Side-chain changes in a minibinder against a DUF4440 domain-containing protein

The target is a DUF4440 domain-containing protein, and its binder is a helical minibinder of 89 residues.

Target sequence: MDGQEDSVRAAIAGEIRLLDREVRSSAVLMDQLMDPEFTEIGASGRLWDRASLVAALSEDPDPSTVPITVSDMEGELLAPGIVHLTYVSDDNGRRARRSSIWRRSEQGWRLYFHQGTLSSH

Starting binder sequence: SPSAEELVKLAEDLFSELFKKYSEGGDESFKELAKEALKEFVEEIKKDPTAEGLKKYLKEHGVKTEPSDTAETLVRRMVNLIINYYIIN

Predicted structure:
């Protein structure tokens, strides 16, 4: 029932989990959080799908221990089962404005689309 | 223990392999930044190719090191950092 608040909170929690470097390197955890139809446009402009991104992150994982930080997180329930998140990430000085679409499934909320755009310094 | 020359070759060969694997479709400016980062790391290898020196360098870059690390594992790990930071995202 608690439509917007619960939905936005769930999507934000999922987004924060996907920024955890241990989660990002785990194919099992990534598959649980990502929609089967997931796509992403990376900050470098490359298009990724679920299979290719999960493979890259699990096979050649980032060894950094510096946490990715988040600021300016905002979320909106656009329709039943559809949440849009926007925020700023900072990955050891590499700052990006990010947009995510989370979609509800029978297994919970999953990331459907992500795009990052590097922001100027 | 490996020489600086052997470690530089390892770094360059692994970078070339991973760059080929992941760089298609990416922005050229990030590709150039990755190459510049590799050059900087190569110069650090030449200054101090020991596992002890490389552990110090990796820690300064926020990279975990283990007691069992060798100079070779540390070189591989730093190359992975560079590829992830600039090429994979």
């Amino acid at each position: 029932m608690d439509g917007q608040e619960d939905s936005v909170r769930a999507a934000i929690a999922g987004e924060i989990r996907l920024l955890d470097r241990e989660v990002r390197s785990s194919a099992v955890l990534m598959d649980q959080l990502m929609d089967p139809e997931f796509t992403e446009i990376g900050a470098s402009g490359r298009l990724w799908d679920r299979a290719s991104l999960v493979a890259a992150l699990s096979e050649d994982p980032d060894p950094s221990t510096v946490p990715i930080t988040v600021s300016d997180m905002e979320g909106e329930l656009l329709a039943p089962g559809i949440v849009h998140l926007t925020y700023v990430s900072d990955d050891n000085g590499r700052r990006a404005r990010r947009s995510s679409i989370w979609r509800r499934s029978e297994q919970g909320w999953r990331l459907y689309f992500h795009q990052g755009t590097l922001s100027s310094h | 223990s490996p020489s600086a020359e052997e470690l530089v070759k390892l770094a360059e060969d692994l970078f070339s392999e991973l760059f080929k694997k992941y760089s298609e479709g990416g922005d050229e400016s990030f590709k150039e930044l990755a190459k510049e980062a590799l050059k900087e790391f190569v110069e650090e290898i030449k200054k101090d190719p020991t596992a002890e020196g490389l552990k110090k360098y990796l820690k300064e870059h926020g990279v975990k090191t283990e007691p069992s690390d060798t100079a070779e594992t540390l070189v591989r790990r730093m190359v992975n950092l560079i590829i992830n930071y600039y090429i994979i995202n």

The site on the target comprises a loop and strand at A43–R46 and W48, a helix bearing A55–L57 and E59, the loop D60–V66, the stretch D91–R94, and the strand residues R98 and L118. Every structure and every effect on binding described here comes from computation, not from experiment. Each variant is made from, and compared with, the parent sequence, meaning the best design so far.

1. In the binder's fourth helix, Y85 lies against target R94 and hydrogen-bonds to the backbone of N92 and R94, while I88 rests on target W48 and A56. What does Y85A/I88Q do?

Result: Predicted affinity decreases sharply, and the parent sequence stays. The variant cannot be placed reliably on the target, so its contacts are unknown. Removing an aromatic ring and making a hydrophobic contact polar could both be costly, but their effects cannot be separated.

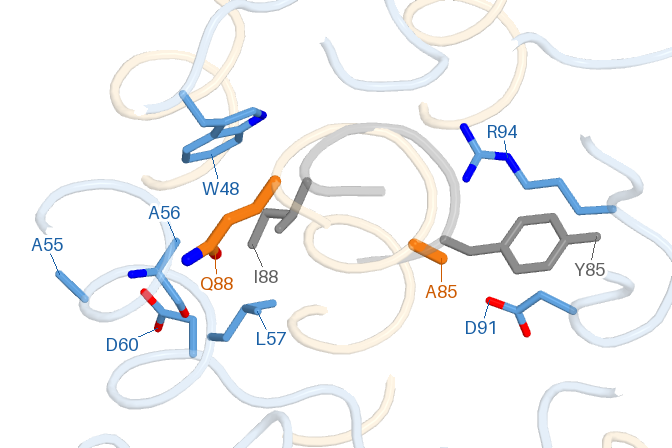
Y85A/I88Q laid onto the parent's pose, with old side chains gray, new ones orange, and target W48, A55, A56, L57, D60, D91 and R94 blue. In every panel, a dashed line is a polar contact in that particular model; some don't hold up in repeat predictions, and the text doesn't count them.

2. Binder G62, in a loop, forms backbone hydrogen bonds with target T65, and binder Y85 engages target N92 and R94. How does G62I/Y85R fare?

Result: Predicted affinity decreases, and neither mutation is kept. No dependable model of the complex emerges. Isoleucine may restrict a backbone shape that glycine allows, and arginine may be repelled by target R94, though neither is tested alone.

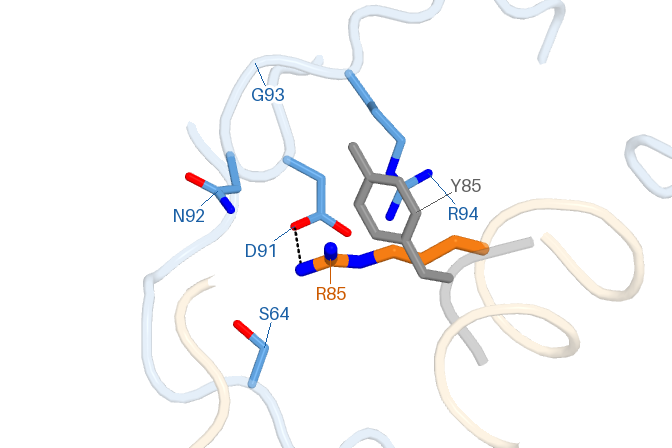
Y85R with target S64, D91, N92, G93 and R94.

3. L81, in the binder's fourth helix, sits against target P63 and S64. What follows from L81Y?

Result: Predicted affinity increases greatly, and L81Y enters the parent sequence. Tyrosine keeps both contacts and adds a hydrogen bond to target N92. Backbone hydrogen bonds also appear from binder H61 to target N92 and from binder K64 to target P63. The ring probably preserves leucine's packing while carrying a hydroxyl to a polar partner.

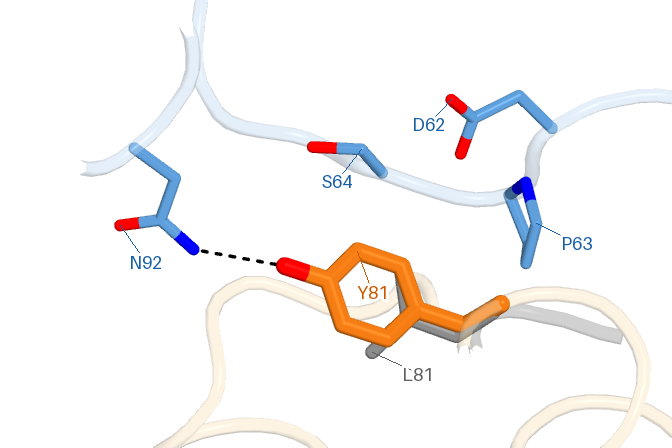
L81Y with target D62, P63, S64 and N92.

4. Binder loop residue V63 touches target P63. What happens when V63I adds one carbon?

Result: There is a large decrease in predicted affinity, so valine stays. Isoleucine still meets P63, and binder F30 gains a contact with target A43, so the contacts do not explain the loss. One possibility is that the loop has little room for extra bulk.

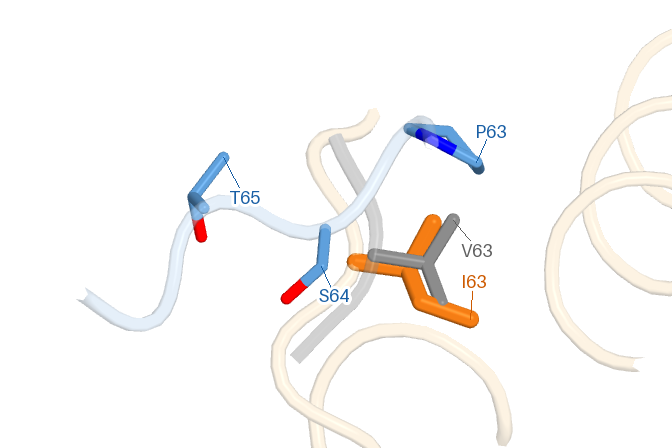
V63I with target P63, S64 and T65.

5. S23, in a binder loop, only grazes target R46. Does S23Q make a difference?

Result: Predicted affinity is about the same, and the mutation is not carried forward. Glutamine is just as marginal a neighbor of R46, which suggests that its greater reach finds no useful partner.

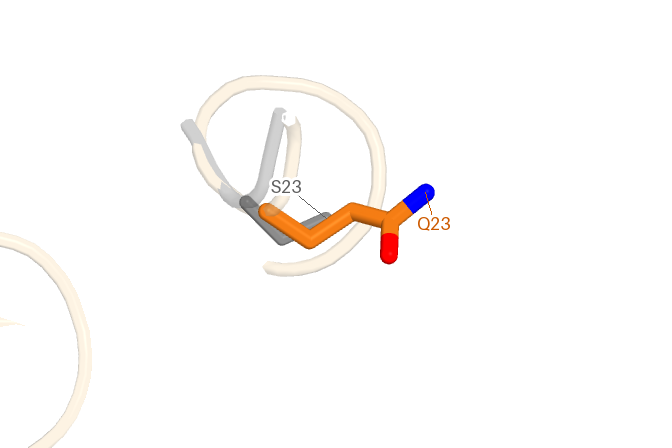
S23Q, with no target residue near enough to be drawn.

6. Binder K64 touches target T65 and shares a backbone hydrogen bond with P63. The binder's last residue, N89, hydrogen-bonds to target R24 and, through its backbone, to R94. What is the effect of K64E/N89G?

Result: The pair decreases predicted affinity and is set aside. E64 keeps the backbone bond but leans on P63 instead of T65, while G89 keeps the bond to R94 and loses that to R24. A new negative charge near the target's acidic loop may be unfavorable, but the loss cannot be assigned to either mutation.

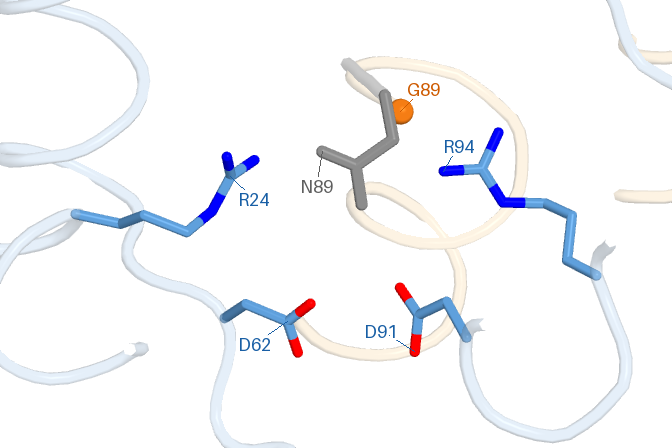
N89G with target R24, D62, D91 and R94.

7. N80, in the binder's fourth helix, lies against target P63. How does N80I compare?

Result: Predicted affinity increases, and N80I joins the parent sequence. Isoleucine rests against target D60 instead. Asparagine makes no hydrogen bond to the target here, so a nonpolar side chain probably sacrifices little, and it may also suit the helix better.

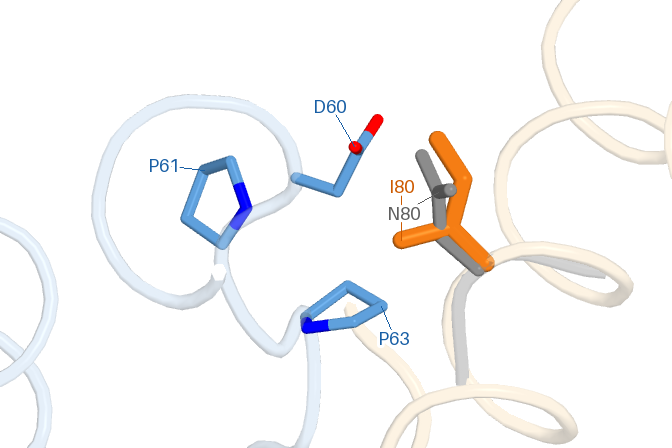
N80I with target D60, P61 and P63.

8. F30, in the binder's second helix, contacts target A43, S44 and L118. What does adding a hydroxyl through F30Y do?

Result: Predicted affinity is essentially unchanged, and the parent sequence stands. Tyrosine touches S44 and L118 but not A43. Its hydroxyl gains no hydrogen bond to the target, which may be why it brings no benefit.

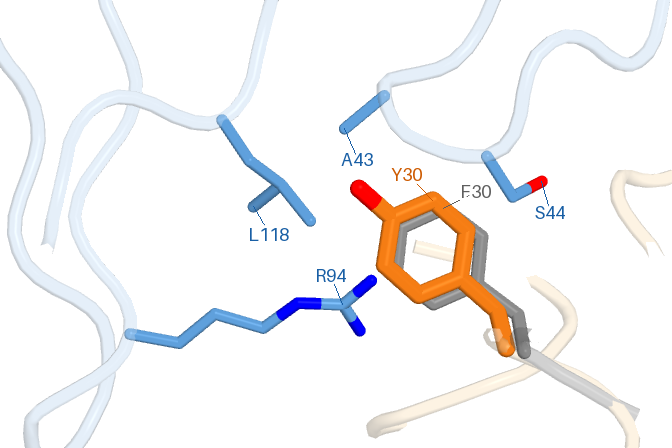
F30Y with target A43, S44, R94 and L118.

9. Binder F30 therefore still meets target A43, S44 and L118. What if F30I replaces the ring with a branched aliphatic group?

Result: An increase in predicted affinity brings F30I into the parent sequence. Isoleucine keeps the S44 and L118 contacts, and binder Y86 gains a backbone hydrogen bond to target R94. Tyrosine touches the same two residues without benefit, so the smaller side chain may help by letting the binder settle more closely.

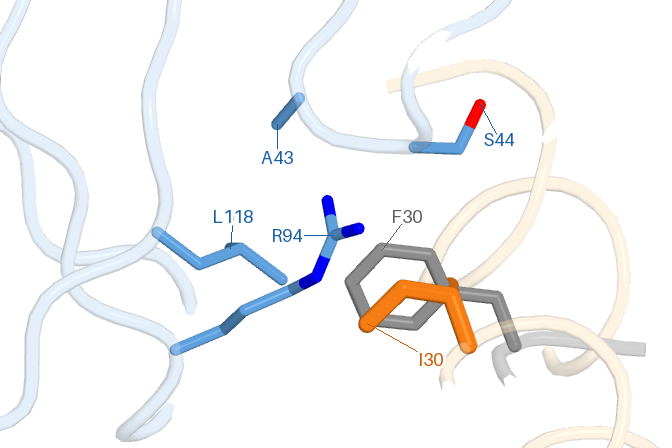
F30I with target A43, S44, R94 and L118.

10. G25, in a binder loop, is at the edge of contact with target G45 and R46. What comes of G25H?

Result: Predicted affinity holds roughly steady, and glycine is retained. Histidine only brushes G45, so the added ring probably lies mostly outside the interface.

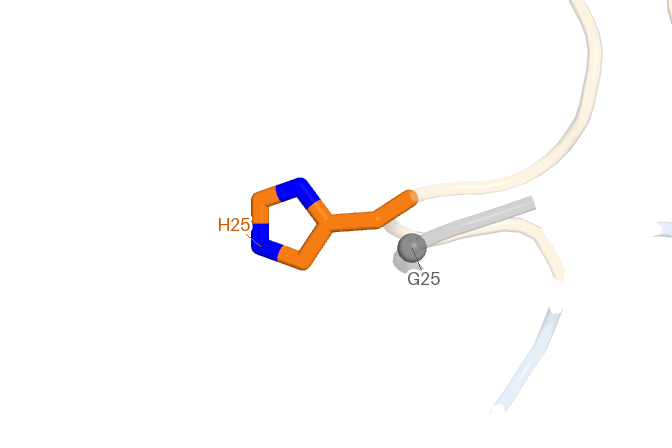
G25H, with no target residue near enough to be drawn.

11. N84, in the binder's fourth helix, hydrogen-bonds to the backbone of target D60 and touches D62. How does N84H perform?

Result: There is no clear change in predicted affinity, and asparagine stays. Histidine bonds to the backbone of both D60 and D62 and lies against P61 and D62. Binder I80 gains a contact with target P63 and binder N89 a hydrogen bond to target D91, but binder I88 loses target A56. The gains and losses may offset one another.

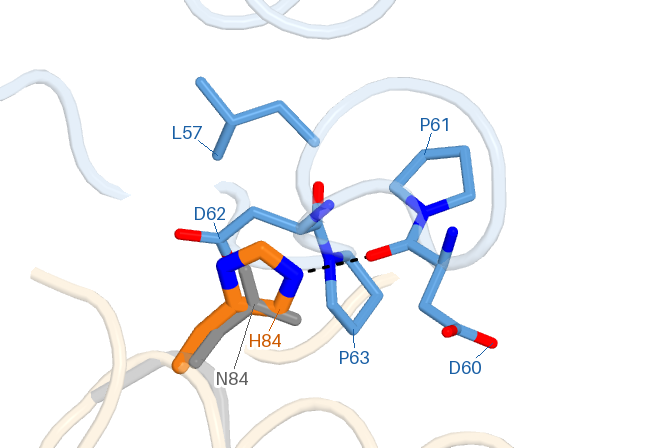
N84H with target L57, D60, P61, D62 and P63.

12. Binder V63 rests on target P63, between two residues that bond to the target's backbone. What does an aromatic ring do here, in V63F?

Result: Predicted affinity decreases steeply, and the variant is dropped. Phenylalanine meets target S64 instead of P63. Three hydrogen bonds disappear, from binder K64, Y85 and Y86 to target P63, N92 and R94 respectively. The bulky ring likely pushes this part of the interface out of alignment.

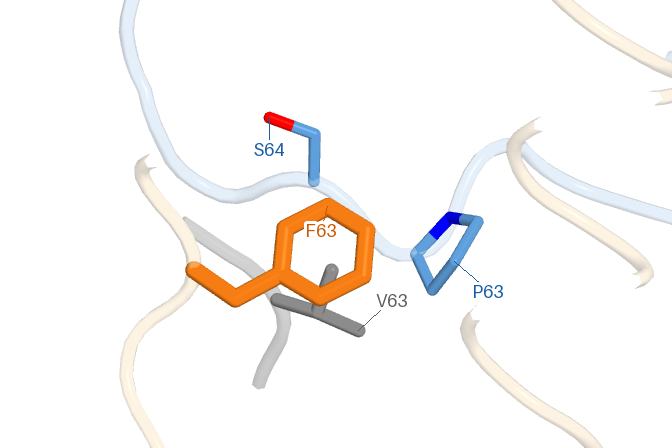
V63F with target P63 and S64.

13. Leucine is aliphatic like valine but branches farther from the backbone. How does V63L fare at the binder's contact with target P63?

Result: Predicted affinity again decreases greatly, leaving valine in place. Leucine still touches P63, and the contacts offer no explanation. All three replacements are larger than valine, which points to a tight limit on size.

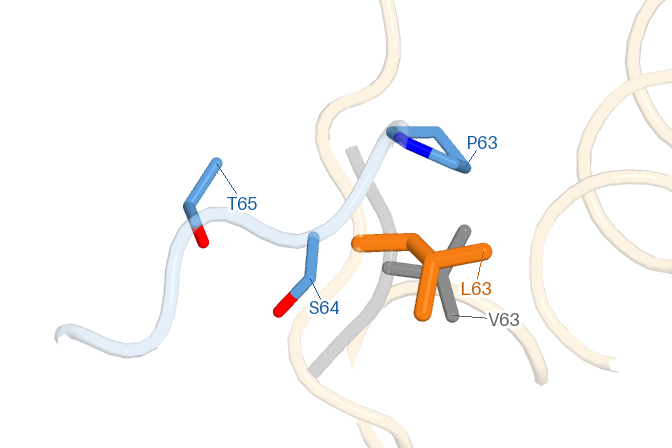
V63L with target P63, S64 and T65.

14. Y22, in the binder's first helix, lies against target W48, A56 and D60, hydrogen-bonds to D60, and bonds through its backbone to R46. What happens when Y22F removes the hydroxyl?

Result: Predicted affinity decreases, so tyrosine is kept. Phenylalanine preserves the contacts with R46, W48 and A56 but loses D60, and the salt bridge from binder K21 to target D60 also goes. The hydroxyl probably helps hold that aspartate where the lysine can reach it.

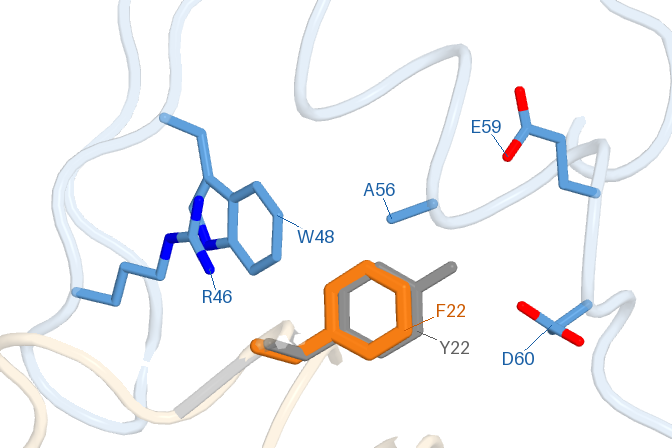
Y22F with target R46, W48, A56, E59 and D60.

15. Binder S23 remains in only glancing contact with target R46. What does the extra methyl group of S23T do?

Result: Predicted affinity stays about level, and serine remains. Threonine likewise hardly reaches R46, and binder I88 loses its contact with target A56 at no evident cost. As with glutamine, this side chain seems to matter little.

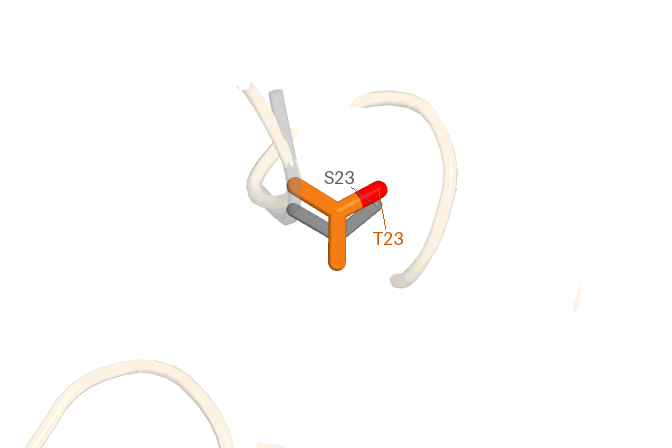
S23T, with no target residue near enough to be drawn.

16. Binder loop residue G26 skims target S44, G45 and R46, while binder N89 now hydrogen-bonds to target R24 and D62 and, through its backbone, to R94. What is the effect of G26A/N89G?

Result: Predicted affinity increases, and both mutations are kept. A26 settles against S44, whereas G89 gives up its hydrogen bonds and only grazes target A43, R94 and R98. Alanine may fill a small gap or steady the loop. N89G also occurs in the unfavorable K64E/N89G variant, but is never tested alone, so the credit belongs to the pair.

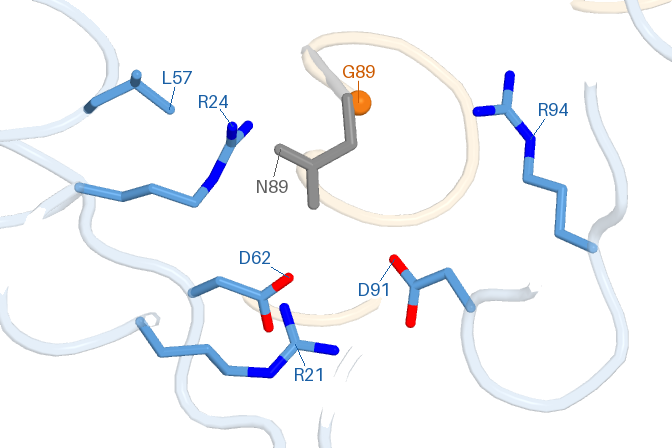
N89G with target R21, R24, L57, D62, D91 and R94.

The best design overall is variant 16, which carries G26A/F30I/N80I/L81Y/N89G. Its predicted affinity is far higher than that of the starting binder, and its interface is modelled with confidence.

Final binder sequence: SPSAEELVKLAEDLFSELFKKYSEGADESIKELAKEALKEFVEEIKKDPTAEGLKKYLKEHGVKTEPSDTAETLVRRMVIYIINYYIIG

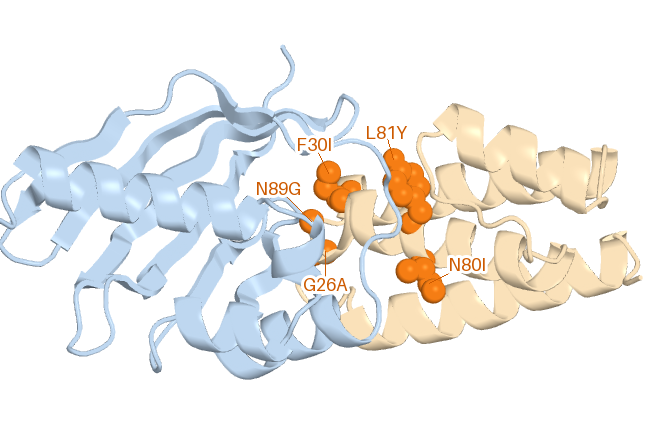
The whole final complex, with the target pale blue, the binder pale orange, and side chains that differ from the start as orange spheres.

The predictions favor a binder that fits closely along the target's D60–T65 loop and reaches the patches beside it. Tyrosine suits binder positions 22 and 81, where a ring supplies packing and a hydroxyl bonds to target D60 or N92. Binder K21 adds salt bridges to target E59 and D60. Binder position 63 favors compact valine against target P63, flanked by backbone hydrogen bonds from positions 62 and 64. Isoleucine is preferred at binder positions 30 and 80, and A26 and G89 are favored as a pair. Binder position 84 accepts asparagine or histidine, both able to bond to the target's backbone, while the mutations tried at 23 and 25 make little difference.

The predictions argue against enlarging binder V63 or removing the hydroxyl of Y22. They also support keeping binder G62, K64, the aromatic Y85 against target R94, and the hydrophobic I88 against target W48, although the evidence for these four comes only from paired mutations.